# Antibody Fv mutations at a site on ribosomal protein bS16

The only tryptophan of bacterial small ribosomal subunit protein bS16 lies on a helix, beside strands rich in acidic residues. This surface is the target of an antibody Fv. All structures and binding effects here are computed; none is measured.

Target sequence: MLKIKLARIGKKAQPQYHVVVIEDRTKSGTDHVEEIGYYNPLSKDKELRIDMKSYNSWLAKGARPTDTVRSLALRLSKVTK

Starting Fv: VH: QVQLVQSGAEVKKPGSSVKVSCKASGGSISGSKISWVRQAPGQGLEWMGWIRPHSGSTNYAQKFQGRVIITADESSNTAYMELNSLKSEDTAVYYCAKDETYYDKDDPGNLAVVMAIWGQGTMVTVSS VL: DIVLTQTPLSLPVSLGDQASISCRSSQSLDGSYGPTSLHWYLQKPGQSPKLLIYKISNRFSGVPDRFSGSGSGTDFTLKISRVEAEDLGVYFCSQYSLFGPNTFGAGTKLELK

Computed backbone of the complex, before any changes:
């Protein structure tokens, strides 16, 4: 099952996130598939970037975004083209 | 373990094009970026661009914009770099490199993405 | 583009010496353009670059603990506590981000005196 979720990448006091595609069908634990975005909720500009071509391509392959990621993708669509 | 094997050395004339292949084994090229990096004789490393093989999304270094085309074919597990309008200054070893993701031991939720797996390199010589 | 400036460009050493290589970025790597990671590679003659340190201070698998990385902001350092013959070669720092252009420093050649 493919999922699209946030994965933490920042320091302990300053969390930042990758937007990652995860596949849980692998034998050896949790394997991420691809990093397609970045989110810094604490920045003054609430920095958010997603490779939307990749996001939509993974959705078309049945990847399921978490509610948080889906909201972030919608926010990005409203603010930028 | 993933390995990248590149096509063989090429000798080209100025004004022509070269297309270098990078075939993965032991794992899929899908799900990570494949970068192309070159190194002229006696010089440092120069990043040319990357592709996300799954979506075809690319990013090219400004210096190569308009001359480089990076493609991937998921079915053959192969990425390609084509460089057009070759000049003698394009004489270099061309590497492909695949991203891997690792976590920070001191913060297991923290991820790092890095060009960890490199091909053996392809020498391209441009001479008249 | 982020420019990485390595010093020194050549570092002559004797075996057993401590070595220190500096990498300075033209902009802070603390996230102004999205998350970036600073990495270190070693390239031995005739070989592809090999990952040594990722994300400033994490040793890649199989890298001896005599290698350590540190730094923040614009200033980063790679240290070798006791240089061995297998450590000779050219060291590159690199910055990598998901969306921006990636860059390398010019390299530091670690060589015998």
């Amino acid at each position: 099952m493919l999922k699209i979720k946030l994965a933490r990448i920042g320091k302990k006091a300053q969390p930042q996130y990758h937007v990652v595609v995860i596949e849980d069908r692998t034998k050896s634990g949790t394997d991420h598939v691809e990093e397609i975005g970045y989110y810094n909720p604490l920045s003054k500009d609430k920095e958010l970037r997603i490779d939307m071509k990749s996001y939509n391509s993974w959705l078309a392959k049945g990847a399921r975004p978490t509610d948080t990621v889906r909201s972030l993708a919608l926010r990005l669509s409203k603010v930028t083209k | 373990q993933v390995q990248l094997v590149q096509s063989g050395a090429e000798v080209k004339k100025p004004g022509s094009s070269v297309k270098v292949s990078c075939k993965a084994s032991g794992g899929s090229i899908s799900g990570s970026k494949i970068s192309w990096v070159r190194q002229a004789p006696g010089q440092g490393l120069e990043w040319m661009g990357w592709i996300r093989p799954h979506s075809g999304s690319t990013n090219y270094a400004q210096k190569f914009q308009g001359r480089v085309i990076i493609t991937a074919d998921e079915s053959s597990n192969t990425a390609y770099m084509e460089l057009n309008s070759l000049k003698s200054e394009d004489t270099a070893v061309y590497y492909c490199a695949k991203d891997e993701t690792y976590y920070d031991k001191d913060d297991p939720g923290n991820l790092a993405v890095v060009m960890a797996i490199w091909g053996q390199g392809t020498m391209v010589t441009v001479s008249s | 583009d982020i420019v990485l400036t390595q010093t020194p460009l050549s570092l002559p050493v004797s075996l057993g010496d401590q070595a220190s290589i500096s990498c300075r970025s033209s902009q802070s790597l603390d996230g102004s353009y999205g998350p970036t990671s600073l990495h270190w590679y070693l390239q031995k003659p005739g070989q592809s670059p090999k990952l040594l340190i990722y994300k400033i201070s994490n040793r890649f698998s199989g890298v001896p603990d005599r290698f350590s990385g540190s730094g923040s902001g614009t200033d980063f350092t790679l240290k070798i506590s006791r240089v061995e013959a297998e450590d000779l070669g050219v060291y590159f720092c690199s910055q990598y981000s998901l969306f921006g252009p990636n860059t390398f420093g010019a390299g530091t050649k670690l060589e015998l005196k």

Numbering is sequential along each chain. Initially, heavy-chain Arg52 forms salt bridges with target Glu34 and Asp51, heavy-chain His54 meets target Trp58, and light-chain Leu98 and Phe99 cover the strands around target Gly37. Each variant is compared with the template, the best design so far.

## Heavy-chain H54Y/N110Q and light-chain L98R

These mutations sharply lower predicted affinity. In the template, heavy-chain His54 and Asn110 hydrogen-bond to target Ser57 and the Ile9 backbone, while light-chain Leu98 lies against target Glu35 and Gly37. The variant has no reliable docking arrangement, so the responsible mutation cannot be identified.

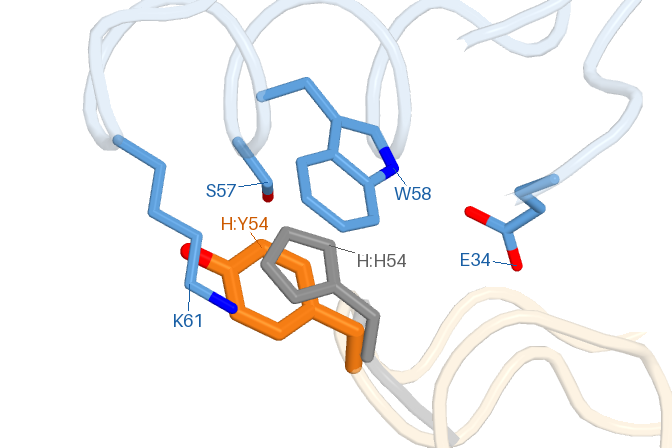
Heavy-chain H54Y near target Ser57, Trp58 and Lys61, with the old side chain gray, the new one orange and target residues blue. Here and below, any dashes link polar atoms that lie close in one sampled model; the text counts only contacts that most of the models share.

## Heavy-chain S32T and light-chain Y33W

Following these mutations, predicted binding is essentially unaltered. Heavy-chain Thr32 stays peripheral, like the serine. Light-chain Trp33 rests against target Gln16 and Tyr38, whereas the tyrosine only grazed Arg49. Heavy-chain Asn110 loses its packing against target Ile9, possibly offsetting the added surface.

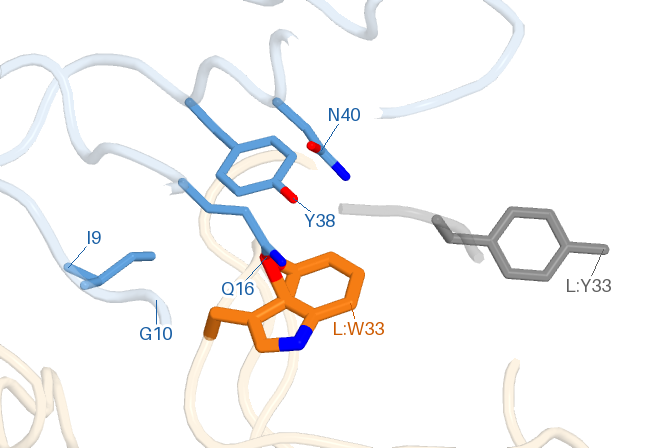
Light-chain Y33W near target Gln16 and Tyr38, with the old binder overlaid on the new pose.

## Heavy-chain G109L and light-chain L98W/F99W

As a result of these mutations, predicted affinity is lost. Heavy-chain Leu109 adds packing against target Arg8 and Ile9, while neighboring Asn110 loses its own against Ile9. Light-chain Trp98 adds target Ile36, but Trp99 gives up Gly37. Two adjacent indoles may fit this strand poorly, although neither is tested alone.

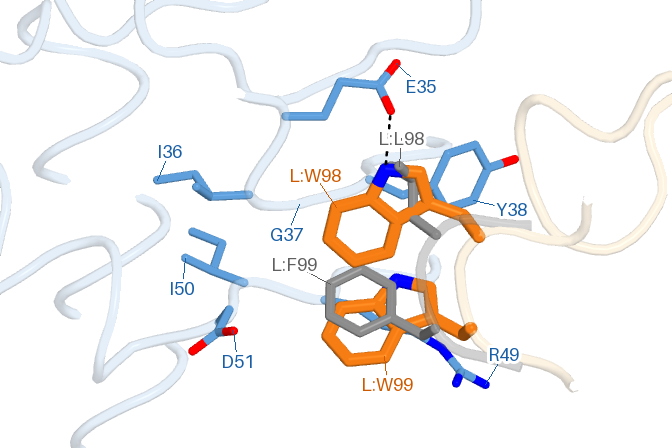
Light-chain L98W/F99W beside target Glu35, Gly37, Arg49 and Asp51.

## Heavy-chain S55Y

This mutation greatly weakens predicted binding. Heavy-chain Ser55, in CDR-H2, fits against target Lys53 and Ser54 and hydrogen-bonds to the latter. With tyrosine, no dependable pose emerges, suggesting too little room for a ring against the helix.

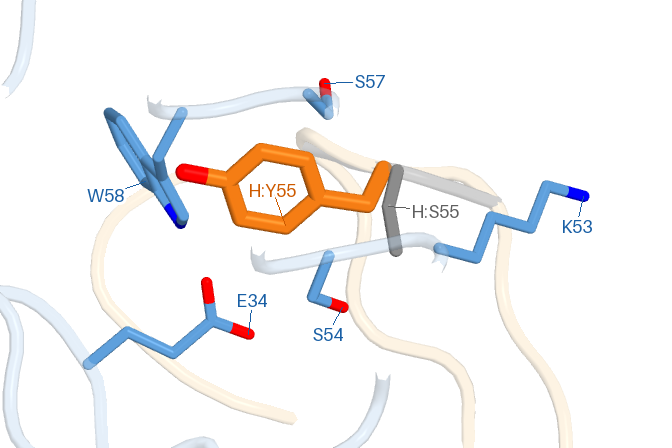
Heavy-chain S55Y near target Lys53 and Ser54, with the variant overlaid on the earlier pose.

## Heavy-chain N110I and light-chain G34Y/F99Y

Following these mutations, predicted binding is reduced. Heavy-chain Ile110 lacks the side-chain amide of asparagine, and the hydrogen bond to the target Ile9 backbone disappears. Light-chain Tyr34 gains a hydrogen bond to target Arg49, but Tyr99 loses the phenylalanine's contacts with Ile50 and Asp51. Heavy-chain Thr101 also loses its bond to target Glu35. These losses apparently outweigh the gains.

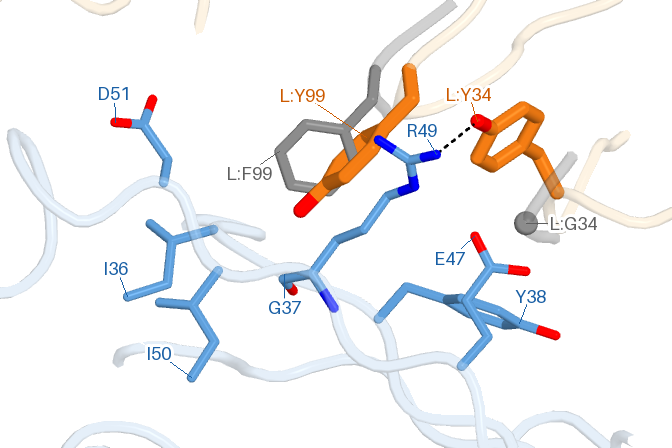
Light-chain G34Y/F99Y near target Tyr38, Arg49, Ile50 and Asp51.

## Heavy-chain G31D/S57R and light-chain G31A

These mutations cause a large loss of predicted affinity. Both glycines were marginal contacts, whereas heavy-chain Ser57 hydrogen-bonded to target Asp51 beside Lys53. No trustworthy pose remains. Heavy-chain Arg57 near target Lys53, or heavy-chain Asp31 near target Glu34, could introduce repulsion.

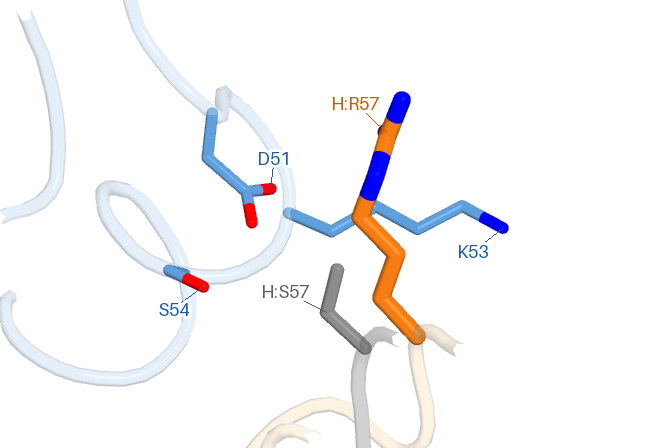
Heavy-chain S57R beside target Asp51, Lys53 and Ser54.

## Heavy-chain H54Q

This mutation raises predicted affinity, and the variant becomes the template. Heavy-chain Gln54 retains the histidine's packing against target Ser57, Trp58 and Lys61 and its hydrogen bond to Ser57. It adds a bond to Trp58 and another from its own backbone to Ser57. The flexible amide probably suits these polar partners better than a rigid ring, even though heavy-chain Ser55 loses its bond to target Ser54.

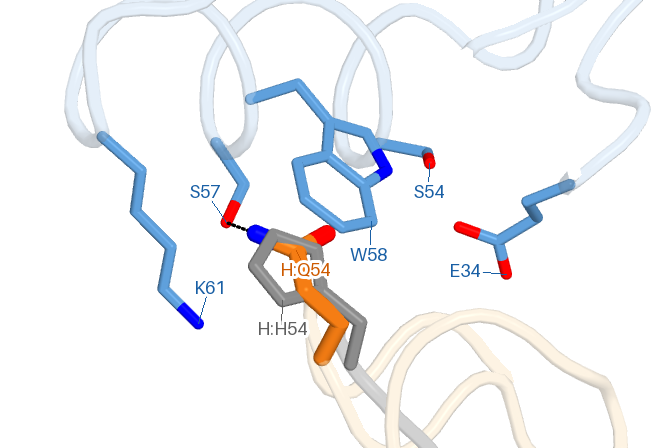
Heavy-chain H54Q beside target Ser57, Trp58 and Lys61.

## Heavy-chain S30K/G109R and light-chain Y33P

Following these mutations, predicted binding is about the same. Heavy-chain Arg109 packs against target Ile9 and forms a backbone hydrogen bond with Arg8, residues the glycine only brushed. However, heavy-chain Lys30 brings positive charge near target Lys61, and light-chain Pro33 gives up the tyrosine's packing against target Glu47. The effects may cancel.

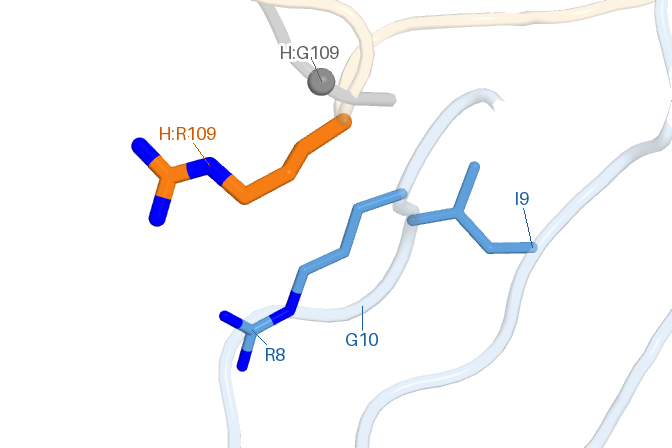
Heavy-chain G109R beside target Arg8, Ile9 and Gly10.

## Heavy-chain G31Q/Y103L

As a result of this pair, predicted affinity falls. Heavy-chain Gln31 packs against target Val33, which the glycine only skimmed. Heavy-chain Leu103 loses the tyrosine's faint contacts with target Asp31 and Val33. These small changes do not clearly explain the decline.

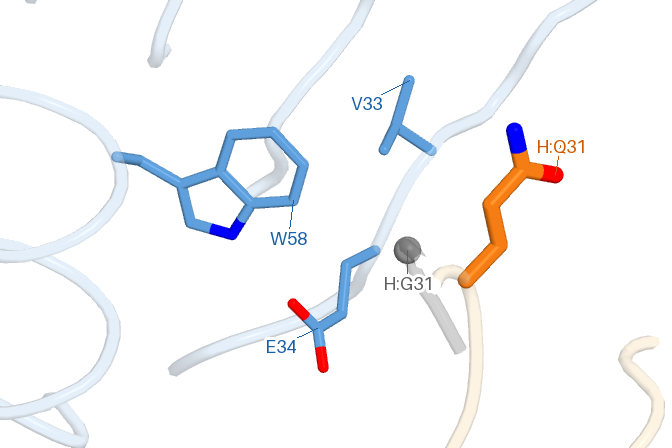
Heavy-chain G31Q near target Val33, Glu34 and Trp58.

## Heavy-chain G31Y and light-chain Y33P

This pair raises predicted affinity, and both mutations are carried forward. Heavy-chain Tyr31, in CDR-H1, lays a ring against target Leu2, His32 and Trp58, where glycine offered almost no surface. Light-chain Pro33 again gives up packing against target Glu47. The new aromatic contact is the likelier source of the gain, but it is not isolated.

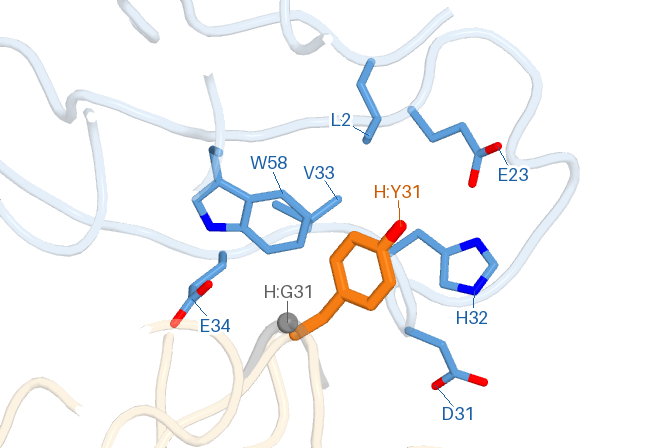
Heavy-chain G31Y among target Leu2, His32 and Trp58.

## Heavy-chain W50Y/G109R/V113T

Following these mutations, predicted binding is enhanced, and all three enter the template. Heavy-chain Thr113 replaces valine's packing against target Glu35 with a hydrogen bond, offering the carboxylate a hydroxyl at little change in size. Heavy-chain Arg109 packs against target Ile9, while heavy-chain Tyr50 drops the tryptophan's marginal contact with target Asp51. Their individual contributions are unresolved.

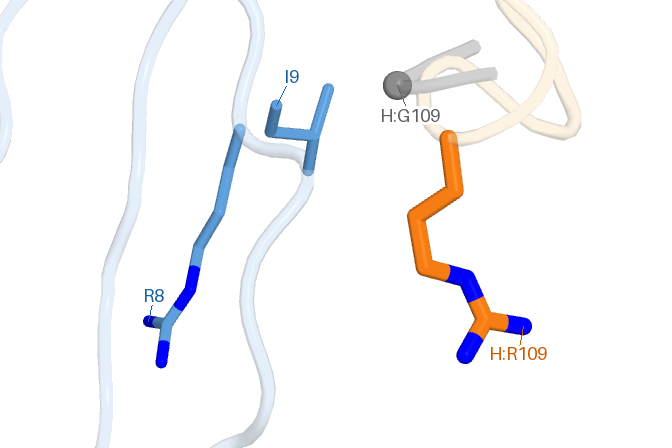
Heavy-chain G109R beside target Arg8 and Ile9.

## Heavy-chain S30K and light-chain S37Y

With this pair, predicted affinity is neither gained nor lost. Light-chain Tyr37 hydrogen-bonds to target His18 and Glu35, which the serine did not reach. Heavy-chain Lys30, like its predecessor, only grazes target Glu34 and Trp58.

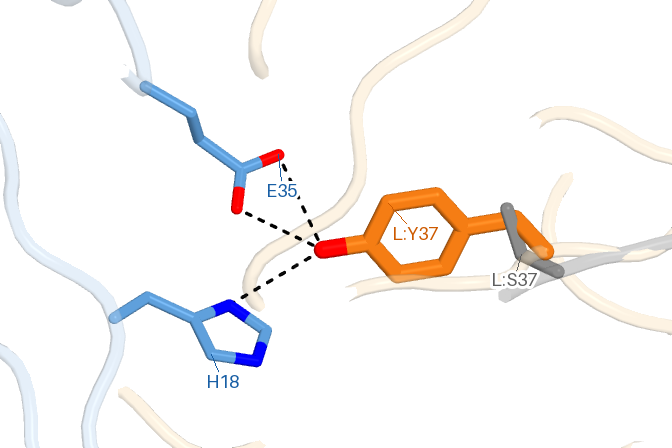
Light-chain S37Y beside target His18 and Glu35.

## Heavy-chain S30K/L111I

These mutations leave predicted affinity essentially unchanged. Heavy-chain Ile111 covers target His18 and Glu35 as leucine did, suggesting that either branching pattern fits. Heavy-chain Lys30 remains peripheral, and heavy-chain Tyr103 loses a hydrogen bond it makes to target Lys5 in the template.

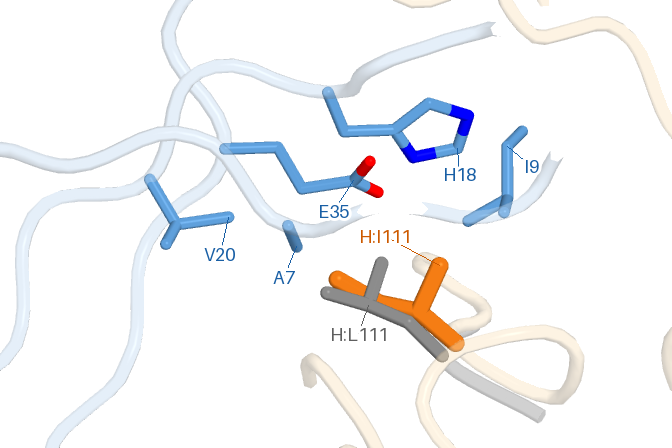
Heavy-chain L111I near target Ile9, His18, Val20 and Glu35.

## Heavy-chain R109T and light-chain L98V

Following these mutations, predicted binding is similar. Heavy-chain Thr109 preserves the packing against target Ile9, so the arginine's charge appears dispensable. The shorter light-chain Val98 keeps target Glu35 but loses Gly37, while light-chain Pro35 gains contact with target Ile9.

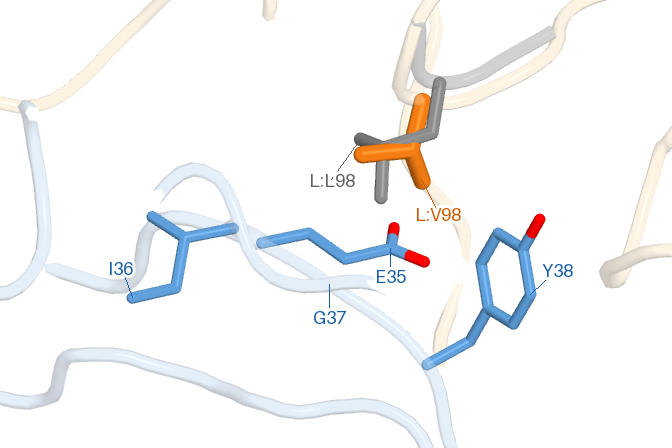
Light-chain L98V beside target Glu35, Ile36 and Gly37.

## Light-chain S37Y

S37Y alone brings no clear gain or loss in predicted affinity. Light-chain Tyr37 again adds hydrogen bonds to target His18 and Glu35, and heavy-chain Leu111 gains packing against target Ile9. The cost of stripping water from the polar groups may offset the new bonds.

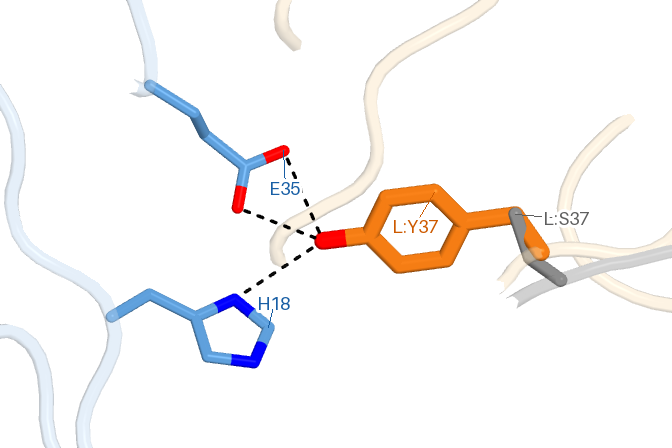
Light-chain S37Y with target His18 and Glu35.

## Heavy-chain S32T/S55V and light-chain F99Y

These mutations sharply lower predicted affinity. Heavy-chain Thr32 stays marginal, but Val55 loses the serine's packing against target Lys53 and Ser54. Neighboring Gln54 loses hydrogen bonds to target Ser57 and Trp58, suggesting that the branched side chain displaces the loop. Light-chain Tyr99 bonds to the target Tyr38 backbone but again abandons Ile50 and Asp51. Either disruption could contribute.

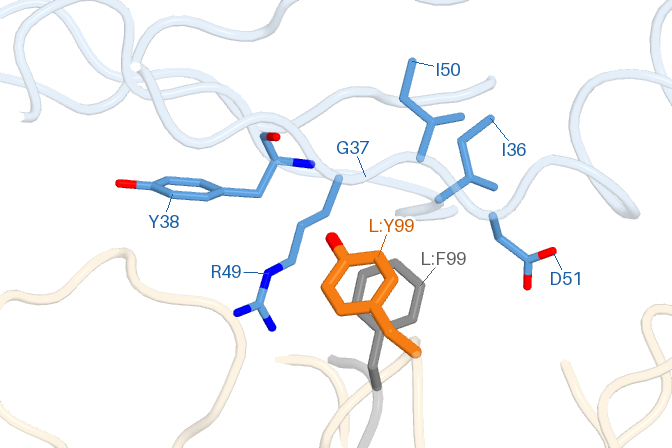
Light-chain F99Y near target Gly37, Tyr38, Arg49, Ile50 and Asp51.

## Heavy-chain S30K

Following S30K alone, predicted binding is essentially unaltered. Heavy-chain Lys30 makes the same faint contacts with target Glu34 and Trp58 as serine, forming no salt bridge. The bond between heavy-chain Tyr103 and target Lys5 again disappears without evident cost.

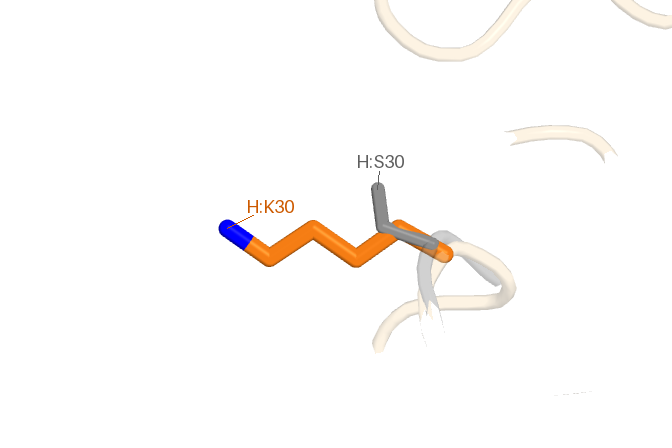
Heavy-chain S30K, with no target residue close enough to be drawn.

## The resulting design and the preferences of bS16

The best design carries heavy-chain G31Y/W50Y/H54Q/G109R/V113T and light-chain Y33P. Its predicted binding is far stronger than that of the starting Fv, and its interface is modelled with confidence.

Final Fv: VH: QVQLVQSGAEVKKPGSSVKVSCKASGGSISYSKISWVRQAPGQGLEWMGYIRPQSGSTNYAQKFQGRVIITADESSNTAYMELNSLKSEDTAVYYCAKDETYYDKDDPRNLATVMAIWGQGTMVTVSS VL: DIVLTQTPLSLPVSLGDQASISCRSSQSLDGSPGPTSLHWYLQKPGQSPKLLIYKISNRFSGVPDRFSGSGSGTDFTLKISRVEAEDLGVYFCSQYSLFGPNTFGAGTKLELK

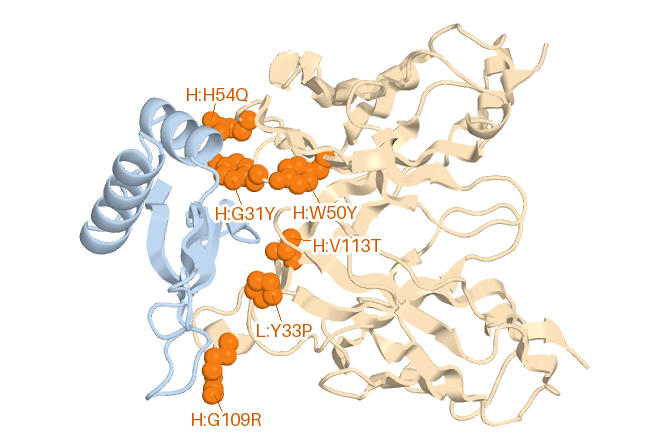
The final complex, with the target pale blue, the binder pale orange and side chains that differ from the start as orange spheres.

At the target helix, the predictions favor heavy-chain Gln54 for hydrogen bonding to Ser57 and Trp58, the only gain traced to a single mutation. Small polar residues at heavy-chain positions 55 and 57 fit beside target Lys53, Ser54 and Asp51. Heavy-chain Tyr31 covers target His32 and Trp58 and, in the final model, hydrogen-bonds to Glu23.

On the acidic strands, the favored design pairs heavy-chain Arg52, never varied, with target Glu34 and Asp51, and the hydroxyl of heavy-chain Thr113 with Glu35. Packing comes from arginine or threonine at heavy-chain 109, leucine or isoleucine at heavy-chain 111, leucine or valine at light-chain 98, and light-chain Phe99, which spans target Gly37 and Ile50.

The predictions argue against bulk at heavy-chain 55 and, less firmly because other mutations accompany them, against arginine at heavy-chain 57 or replacement of light-chain Phe99. Lysine at heavy-chain 30 and extra hydrogen bonds from light-chain 37 offer no computed advantage.